# Mutating a nanobody against a peptidase A2 domain-containing protein

The target is a peptidase A2 domain-containing protein from Bacillota.

Target sequence: MNIHMEDGLPIVSVSLGYKGRILILNNVLLDTGCSNTIFDTDEVEEVGLIIDRKNGRPTRMYGVGGESELCFEQTIRDLEIDNFLLDSFQLQLGITKETYGFNGILGIDFMIKSGLVIDLKEKTAYRK

Starting nanobody, numbered sequentially along the chain: EVQLVESGGGLVQAGGSLRLSCVASGIIVEDALLAWYRQPPGNERDWVATIYRDRTLYADSVKGRFTVSRDNAKNTLYLQMNSLEPEDTATYYCWDYDNDIWGQGTLVTVSS

Structure prediction before any mutation:
């Protein structure tokens, strides 16, 4: 994936594959300081990533600057992020566009699971 | 000791409205992450709505019909339910995230 620097922050676009649908989600922050990956509820609803009212739970997320914000956390099966299949992934959904100006944040959880390598000089991220 | 007490349930006709209350003690409602859940007869609890500070989230099935709010002076959480449907029949519970404490519930029955 190509990294575009916005106000000193690394921004990417990722493909989301779910239930036979594909969505290109732009304006996603790469954040090694964020433990959990979170997507904006309104932006990912089209691909069927919605709040799981039976098996998920509301929680707080701690974003940029240490402020806590309301989000929802659930386990998603068979989600593909940038063509990497996640058999089981604990995904957060929230209001990141309104709160932070991003359509999502790729956190350390995805980076570790996918083996992501971030090359800040070449402004690329890829799986090893 | 944290306690949550729900009230305001009852029998209501389809299309009607009802407001549930959850009076809290042992926590400050203004600072809390609080949610409404409901348990339809013979089913598991489902999440309905959540409030934290100035943010709210709603289950898709109630969005536009239900409103969660609070009165900080009374330390009370509310659920305003409008355009009620028979599928909204359930025992409604309030829940405090930080302490993992539930109220005893209030029954809402929506007749067709």
């Amino acid at each position: 994936m190509n990294i575009h620097m916005e106000d000193g922050l690394p921004i990417v676009s990722v493909s989301l594959g779910y239930k036979g649908r594909i969505l290109i989600l732009n304006n996603v922050l790469l954040d090694t300081g964020c433990s959990n990956t979170i997507f904006d509820t309104d932006e990912v609803e089209e691909v069927g990533l919605i709040i799981d009212r039976k098996n998920g739970r509301p929680t707080r997320m701690y974003g940029v600057g240490g402020e806590s914000e309301l989000c929802f956390e659930q386990t998603i099966r068979d989600l593909e992020i940038d063509n990497f299949l996640l058999d089981s992934f604990q995904l957060q959904l929230g209001i990141t566009k309104e709160t932070y100006g991003f359509n999502g944040i790729l956190g350390i959880d995805f980076m570790i699971k996918s083996g992501l390598v971030i090359d800040l000089k070449e402004k690329t991220a890829y799986r090893k | 000791e944290v306690q949550l007490v729900e009230s305001g349930g009852g029998l209501v006709q389809a299309g009607g409205s009802l407001r549930l209350s959850c009076v809290a003690s042992g926590i400050i409602v203004e600072d809390a992450l609080l949610a409404w859940y409901r348990q339809p007869p013979g089913n598991e609890r489902d999440w309905v709505a959540t409030i934290y500070r100035d943010r709210t989230l709603y289950a898709d099935s109630v969005k536009g019909r239900f409103t969660v709010s609070r009165d900080n002076a009374k330390n009370t959480l509310y659920l305003q339910m409008n355009s009620l449907e028979p599928e909204d029949t359930a025992t409604y519970y309030c829940w405090d995230y930080d302490n993992d404490i539930w109220g005893q519930g209030t029954l809402v029955t929506v007749s067709s």

Every structure and effect on binding described here is a computed prediction, plausible but unmeasured.

## L33I, L57K and D98F

In the starting binder, L33 in CDR1 rests against target P58, T59 and L70, and L57 in CDR2 lies on target L70 and C71. D98 in CDR3 forms a salt bridge with target R60. The first mutant changes them to isoleucine, lysine and phenylalanine, respectively.

The combination is predicted to be very harmful, so the starting design remains the current lead. No reliable binding pose emerges. Removing a charge pair and placing a charge against nonpolar residues are both plausible causes.

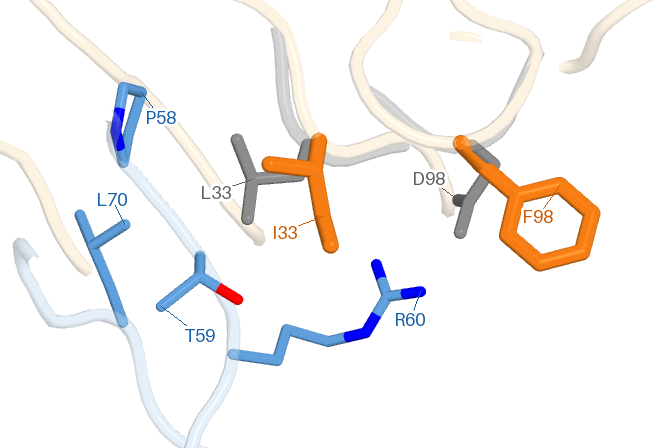
L33I and D98F are overlaid on the earlier pose, with old side chains gray, new ones orange, and target P58, T59, R60 and L70 blue. Throughout, dashed lines are the polar contacts of just the one model drawn; the text counts only contacts that most of the models share.

## L33I, Y52N and L57I

Here binder L33 and L57, which both touch target L70, become isoleucine. Asparagine replaces Y52 in CDR2, which lies against target R60, S68, E69 and L70 and hydrogen bonds to S68.

These mutations are also predicted to be strongly harmful and are dropped. The binder cannot be placed with confidence. Isoleucine branches closer to the backbone than leucine, and asparagine covers less surface than tyrosine, so the fit around target L70 may suffer.

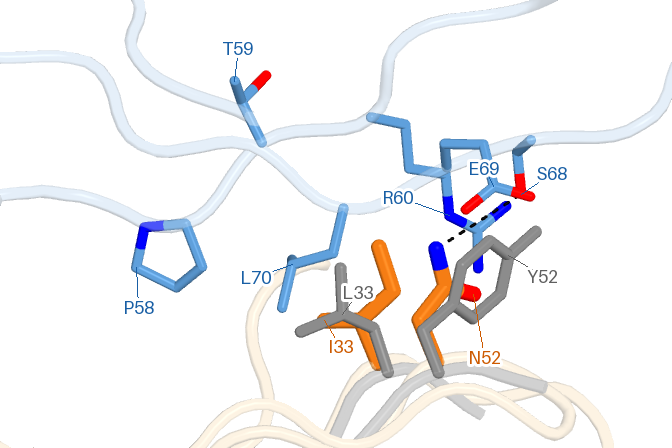
Y52N and L33I are shown with target P58, T59, R60, S68, E69 and L70.

## Y97K

Binder Y97 in CDR3 lies along target R57, T59 and R60 and makes a hydrogen bond to T59. This mutant exchanges it for lysine.

The exchange is predicted to be helpful, and the mutant becomes the current lead. K97 touches only target T59. Elsewhere, binder A59 gains contact with target R53, while binder Y52 loses contact with target E69. The contacts do not readily explain the gain, especially as it brings a positive charge near target arginines.

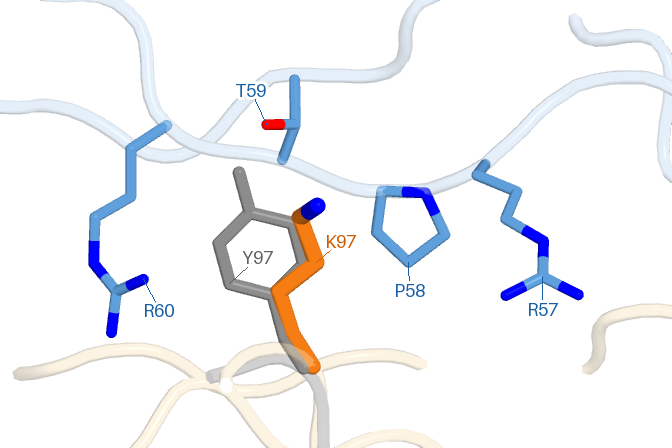
Y97K is shown beside target R57, P58, T59 and R60.

## T50A, Y52I and R53N

All three mutations fall in CDR2. Binder T50 sits against target P58 and L70. Binder Y52 hydrogen bonds to target R60 and S68 and also touches L70, while the binder's own R53 only grazes target S68.

Together they are predicted to be harmless but no improvement, and the current lead stands. A50 keeps the threonine's contacts, I52 meets target R60 and L70 without hydrogen bonds, and N53 stays peripheral. A new backbone hydrogen bond between binder D31 and target R60, and packing of binder D46 against target R53, may offset the loss of the tyrosine.

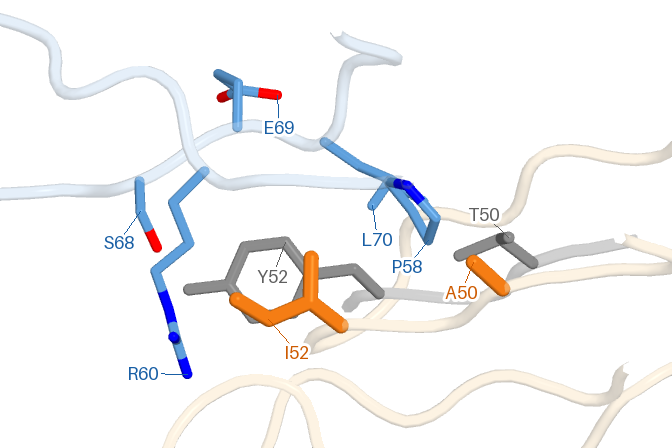
Y52I and T50A appear with target P58, R60, S68, E69 and L70.

## K97P and D98H

In CDR3, K97 touches target T59 and D98 pairs with target R60. They become proline and histidine.

This pair is predicted to be severely harmful and is set aside. With no dependable pose, the cause is uncertain. Proline may distort the loop by restricting its backbone, and histidine lacks the negative charge that suits an arginine partner.

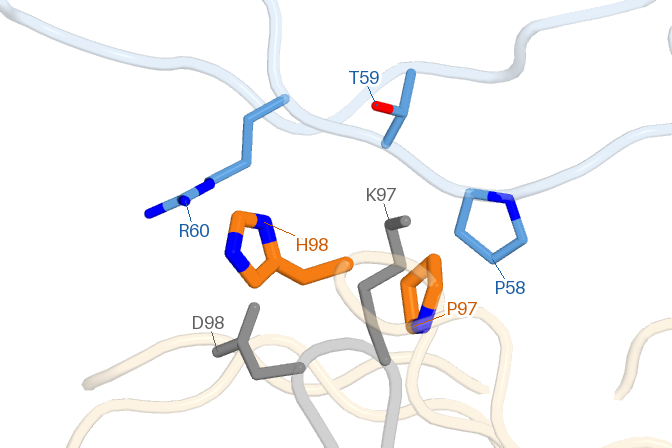
K97P and D98H are drawn near target P58, T59 and R60.

## T50L, D98A and D100G

Leucine replaces binder T50, which faces target P58 and L70. Alanine and glycine replace D98 and D100 in CDR3, the salt bridge partners of target R60 and R57, respectively.

The changes are predicted to be very harmful, leaving the current lead in place. No convincing complex forms in the prediction. The target arginines lose their acidic partners, and leucine may crowd the site at binder position 50, but this mutant cannot separate those effects.

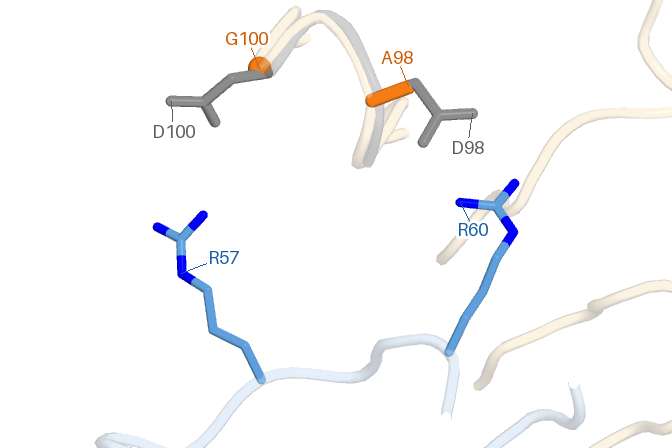
D98A and D100G are superimposed on the earlier pose beside target R57 and R60.

## T50S and R55S

Two CDR2 residues become serine. T50 contacts target P58 and L70, while R55 forms salt bridges with target E69 and E98 and leans on L70 and I95.

The double mutation is predicted to be helpful and joins Y97K in the current lead. S50 keeps the same partners, S55 touches only target L70, and binder Y52 regains contact with target E69. The lost salt bridges appear dispensable, perhaps because exposed charge pairs compete with water. Smaller side chains may also let the loop settle better, although neither mutation can be credited alone.

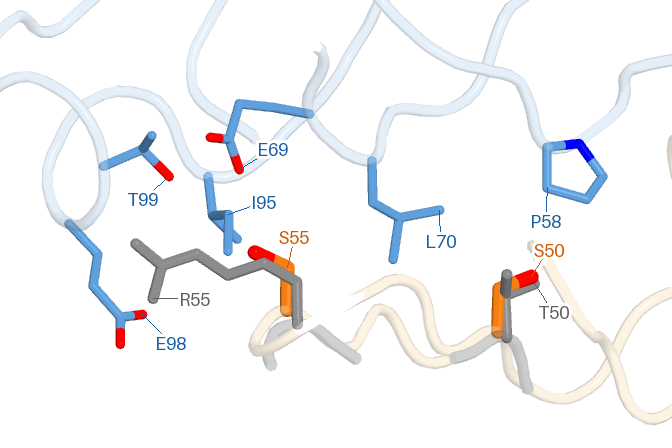
R55S and T50S are shown with target P58, E69, L70, I95, E98 and T99.

## S50I, K97M and D98W

This mutant puts hydrophobic side chains at three polar binder positions. S50 lies against target P58 and L70, K97 touches target T59, and D98 pairs with target R60.

As a group, the mutations are predicted to be highly harmful, and none is kept. The binder's placement becomes uncertain. As with the T50L mutant, added bulk at position 50 coincides with loss of the D98 salt bridge, and either could be responsible.

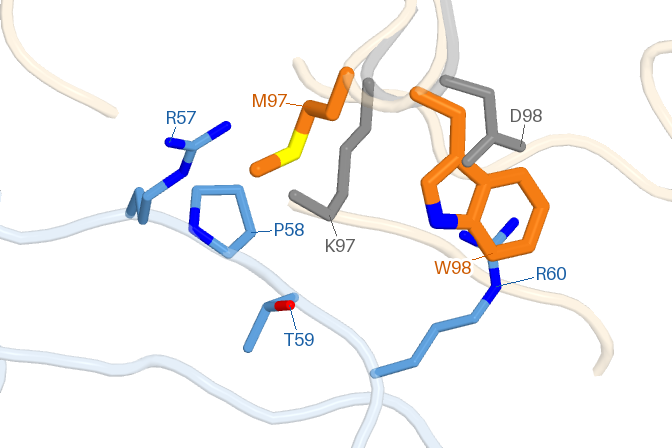
K97M and D98W are laid over the earlier pose near target R57, P58, T59 and R60.

## S50Y

Binder S50, in contact with target P58 and L70, now changes on its own to tyrosine.

This single mutation is predicted to be very harmful, so serine stays. No trustworthy pose remains, and here the effect belongs to one position. The likely reason is limited room: threonine, alanine and serine are all accommodated, whereas the mutants carrying leucine, isoleucine or tyrosine all fare badly.

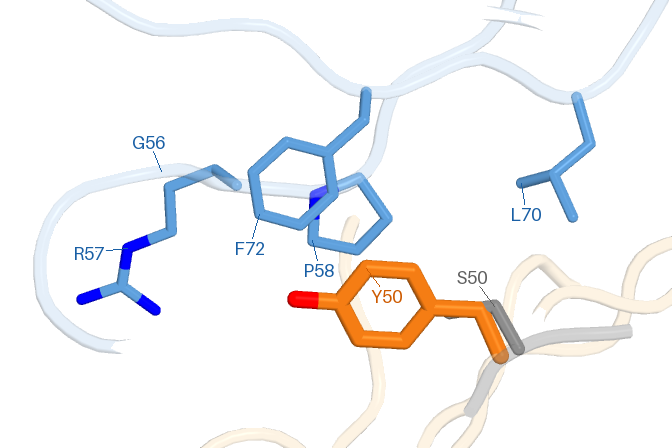
S50Y is shown among target G56, R57, P58, L70 and F72.

## A32L

Binder A32 in CDR1 makes only glancing contact with target R60. Leucine gives it a larger nonpolar side chain.

The mutation is predicted to be essentially neutral and is not carried forward. L32 still just brushes target R60, which suggests that the extra bulk adds little to the interface. Hydrogen bonds appear between binder D31 and target R60, through the backbone, and between binder S55 and target E69, without evident benefit.

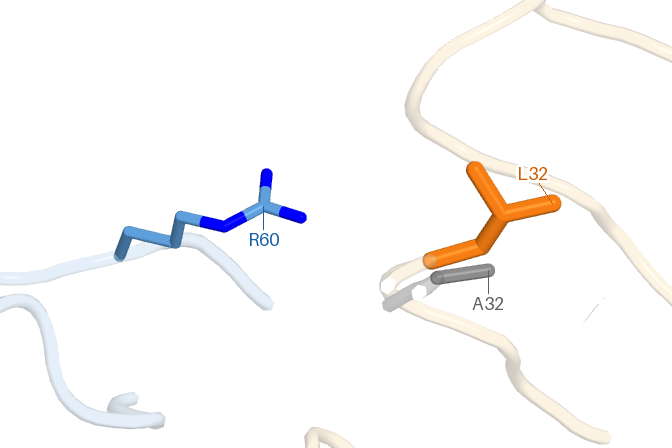
A32L is drawn next to target R60.

## L57F, Y58Q and D98E

Binder L57 rests on target L70 and C71, its CDR2 neighbor Y58 has no consistent target contact, and binder D98 pairs with target R60. They become phenylalanine, glutamine and glutamate.

Predicted to be strongly harmful, the set is discarded. It yields no reliable pose. Glutamate keeps the negative charge, so loss of charge is not the explanation here. Its extra length, a rigid ring at position 57, or loss of a structural role for Y58 could each contribute.

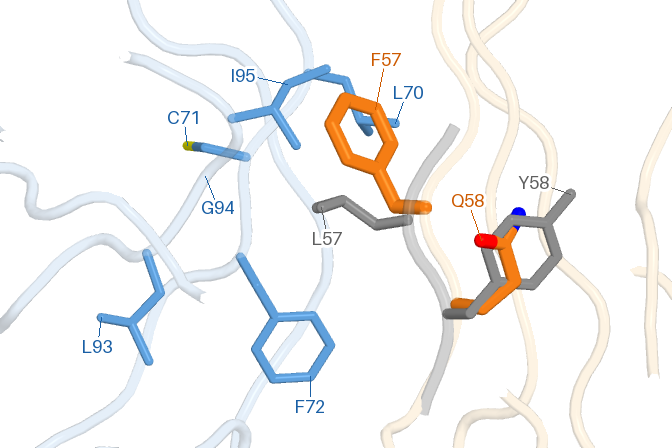
L57F and Y58Q are overlaid on the earlier pose with target L70, C71, F72, L93, G94 and I95.

## Y52I, L57I and K97I

Isoleucine replaces three binder residues. Y52 hydrogen bonds to target R60 and S68 and also covers E69 and L70. L57 meets target L70 and C71, and K97 meets target T59.

The result is predicted to be very harmful, and the current lead is unchanged. The complex cannot be modelled with confidence. Because Y52I is tolerated in an earlier combination, suspicion falls more on L57I and K97I, though the background differs.

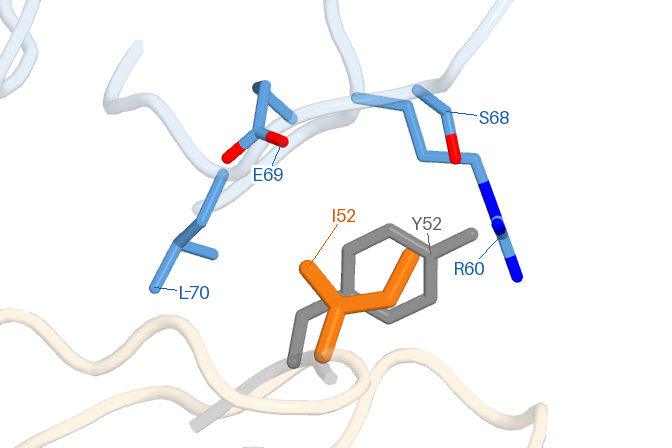
Y52I is shown with target R60, S68, E69 and L70.

## S55R and L57S

Binder S55, which touches target L70, reverts to arginine. Binder L57, on target L70 and C71, shrinks to serine.

These changes are predicted to be severely harmful and are not retained. No well-defined pose is found. Earlier leads accommodate R55, so L57S is the likelier cause: a short polar side chain would leave the nonpolar surface around target L70 poorly covered.

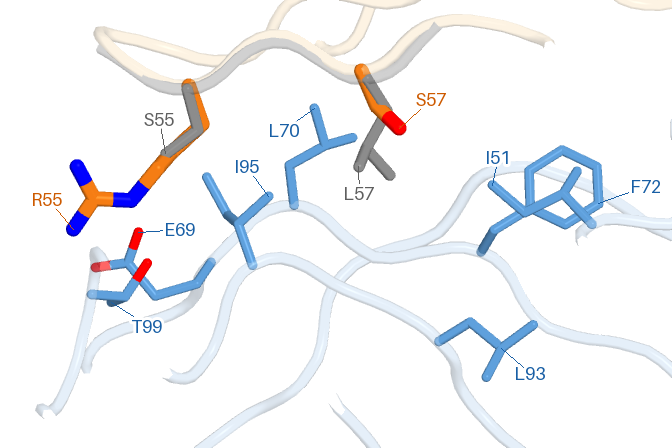
S55R and L57S are placed on the earlier pose near target residues including E69, L70, F72 and I95.

## D31E, R53K and L57M

Each mutation here preserves the character of its side chain. Binder D31 in CDR1 grazes target R60, binder R53 forms a salt bridge with target E67 in the current lead, and binder L57 lies on target L70 and C71.

The trio is predicted to be helpful, making this mutant the current lead. E31 remains marginal. K53 keeps the salt bridge and adds a hydrogen bond to the backbone of target S68, while M57 reaches target G94 as well as L70 and C71. Flexible, unbranched methionine may follow this surface better than the other residues tried, but K53 could share the credit.

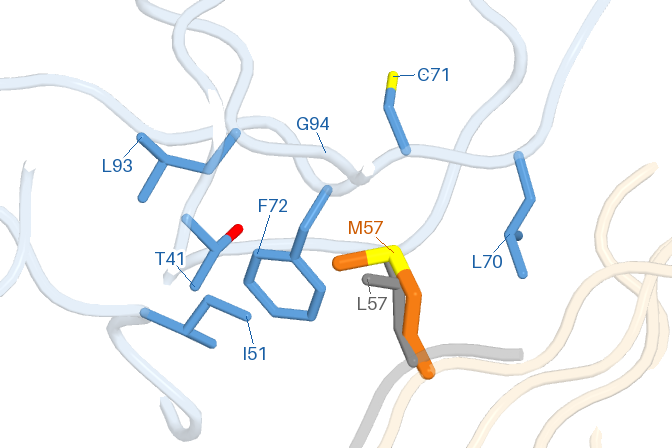
L57M appears with target residues including L70, C71, F72, L93 and G94.

## L33Y

In the current lead, L33 of CDR1 sits against target T59, R60 and L70. This mutant substitutes tyrosine.

The substitution is predicted to be very harmful, and leucine is kept. Y33 retains those contacts, adds target P58, and hydrogen bonds to the backbone of target T59 and C71. Binder S55 and K97 also gain hydrogen bonds, to target E69 and the P58 backbone. However, binder S50 loses target P58, and binder W95 loses target R57. The larger ring may wedge its neighbors away, at a cost that new hydrogen bonds do not repay.

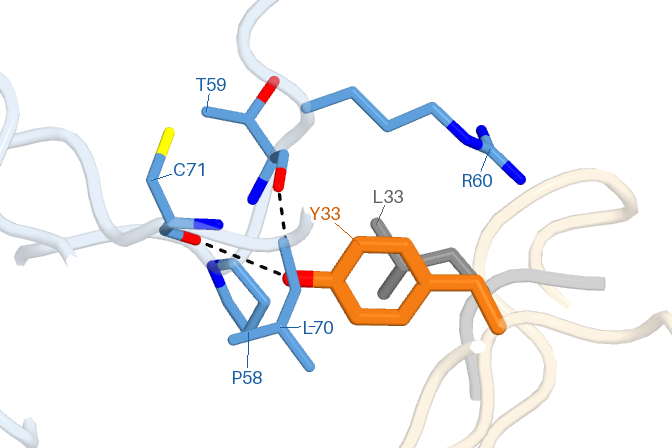
L33Y is shown against target P58, T59, R60, L70 and C71.

## I51T

Binder I51 in CDR2 scarcely reaches target L70. Threonine keeps its branched shape but is smaller and more polar.

The change is predicted to be harmless, with no gain, and is not adopted. T51 is just as marginal a contact, which probably explains the lack of effect.

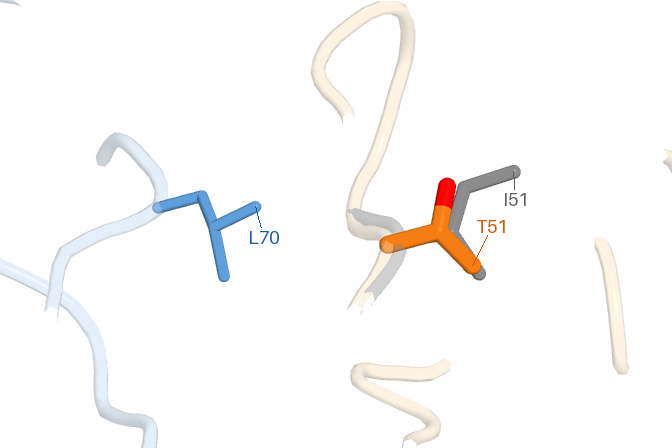
I51T is drawn beside target L70.

## The final design and what the target favors

The best design carries D31E, T50S, R53K, R55S, L57M and Y97K, and is predicted to be far better than the starting nanobody.

Final sequence: EVQLVESGGGLVQAGGSLRLSCVASGIIVEEALLAWYRQPPGNERDWVASIYKDSTMYADSVKGRFTVSRDNAKNTLYLQMNSLEPEDTATYYCWDKDNDIWGQGTLVTVSS

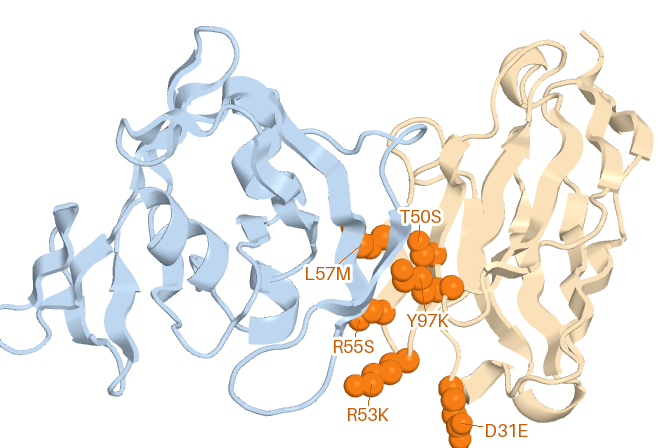
The whole final complex is shown with the target pale blue, the binder pale orange, and side chains that differ from the start as orange spheres.

The predictions favor a close, uncrowded fit around target P58 and L70. On the binder, that means leucine rather than tyrosine at 33, a small residue such as serine at 50, and methionine or leucine at 57. Serine suffices at 55. Binder Y52 adds packing and hydrogen bonds, although isoleucine is tolerated there in one combination.

Around this center, the favored design pairs binder D98 with target R60, D100 with target R57, and K53 with target E67. Every mutant that replaces D98 is predicted to be much worse, so aspartate is the prudent choice, although it is never changed alone. Lysine is preferred to tyrosine at binder position 97, for unclear reasons.

Binder W47 in the framework lies against target I51, R53, P58 and F72, binder D46 pairs with target R53, and binder W95 covers target R57 and P58. These residues appear to support the interface, but no mutant tests them. The changes tried at peripheral binder positions 32 and 51 make little difference.

The predictions argue most directly against large rings at binder positions 33 and 50. Less directly, they disfavor polar, aromatic or beta-branched residues at 57 and removal of the CDR3 aspartates. Additional contacts are not enough in themselves to improve predicted binding to this target.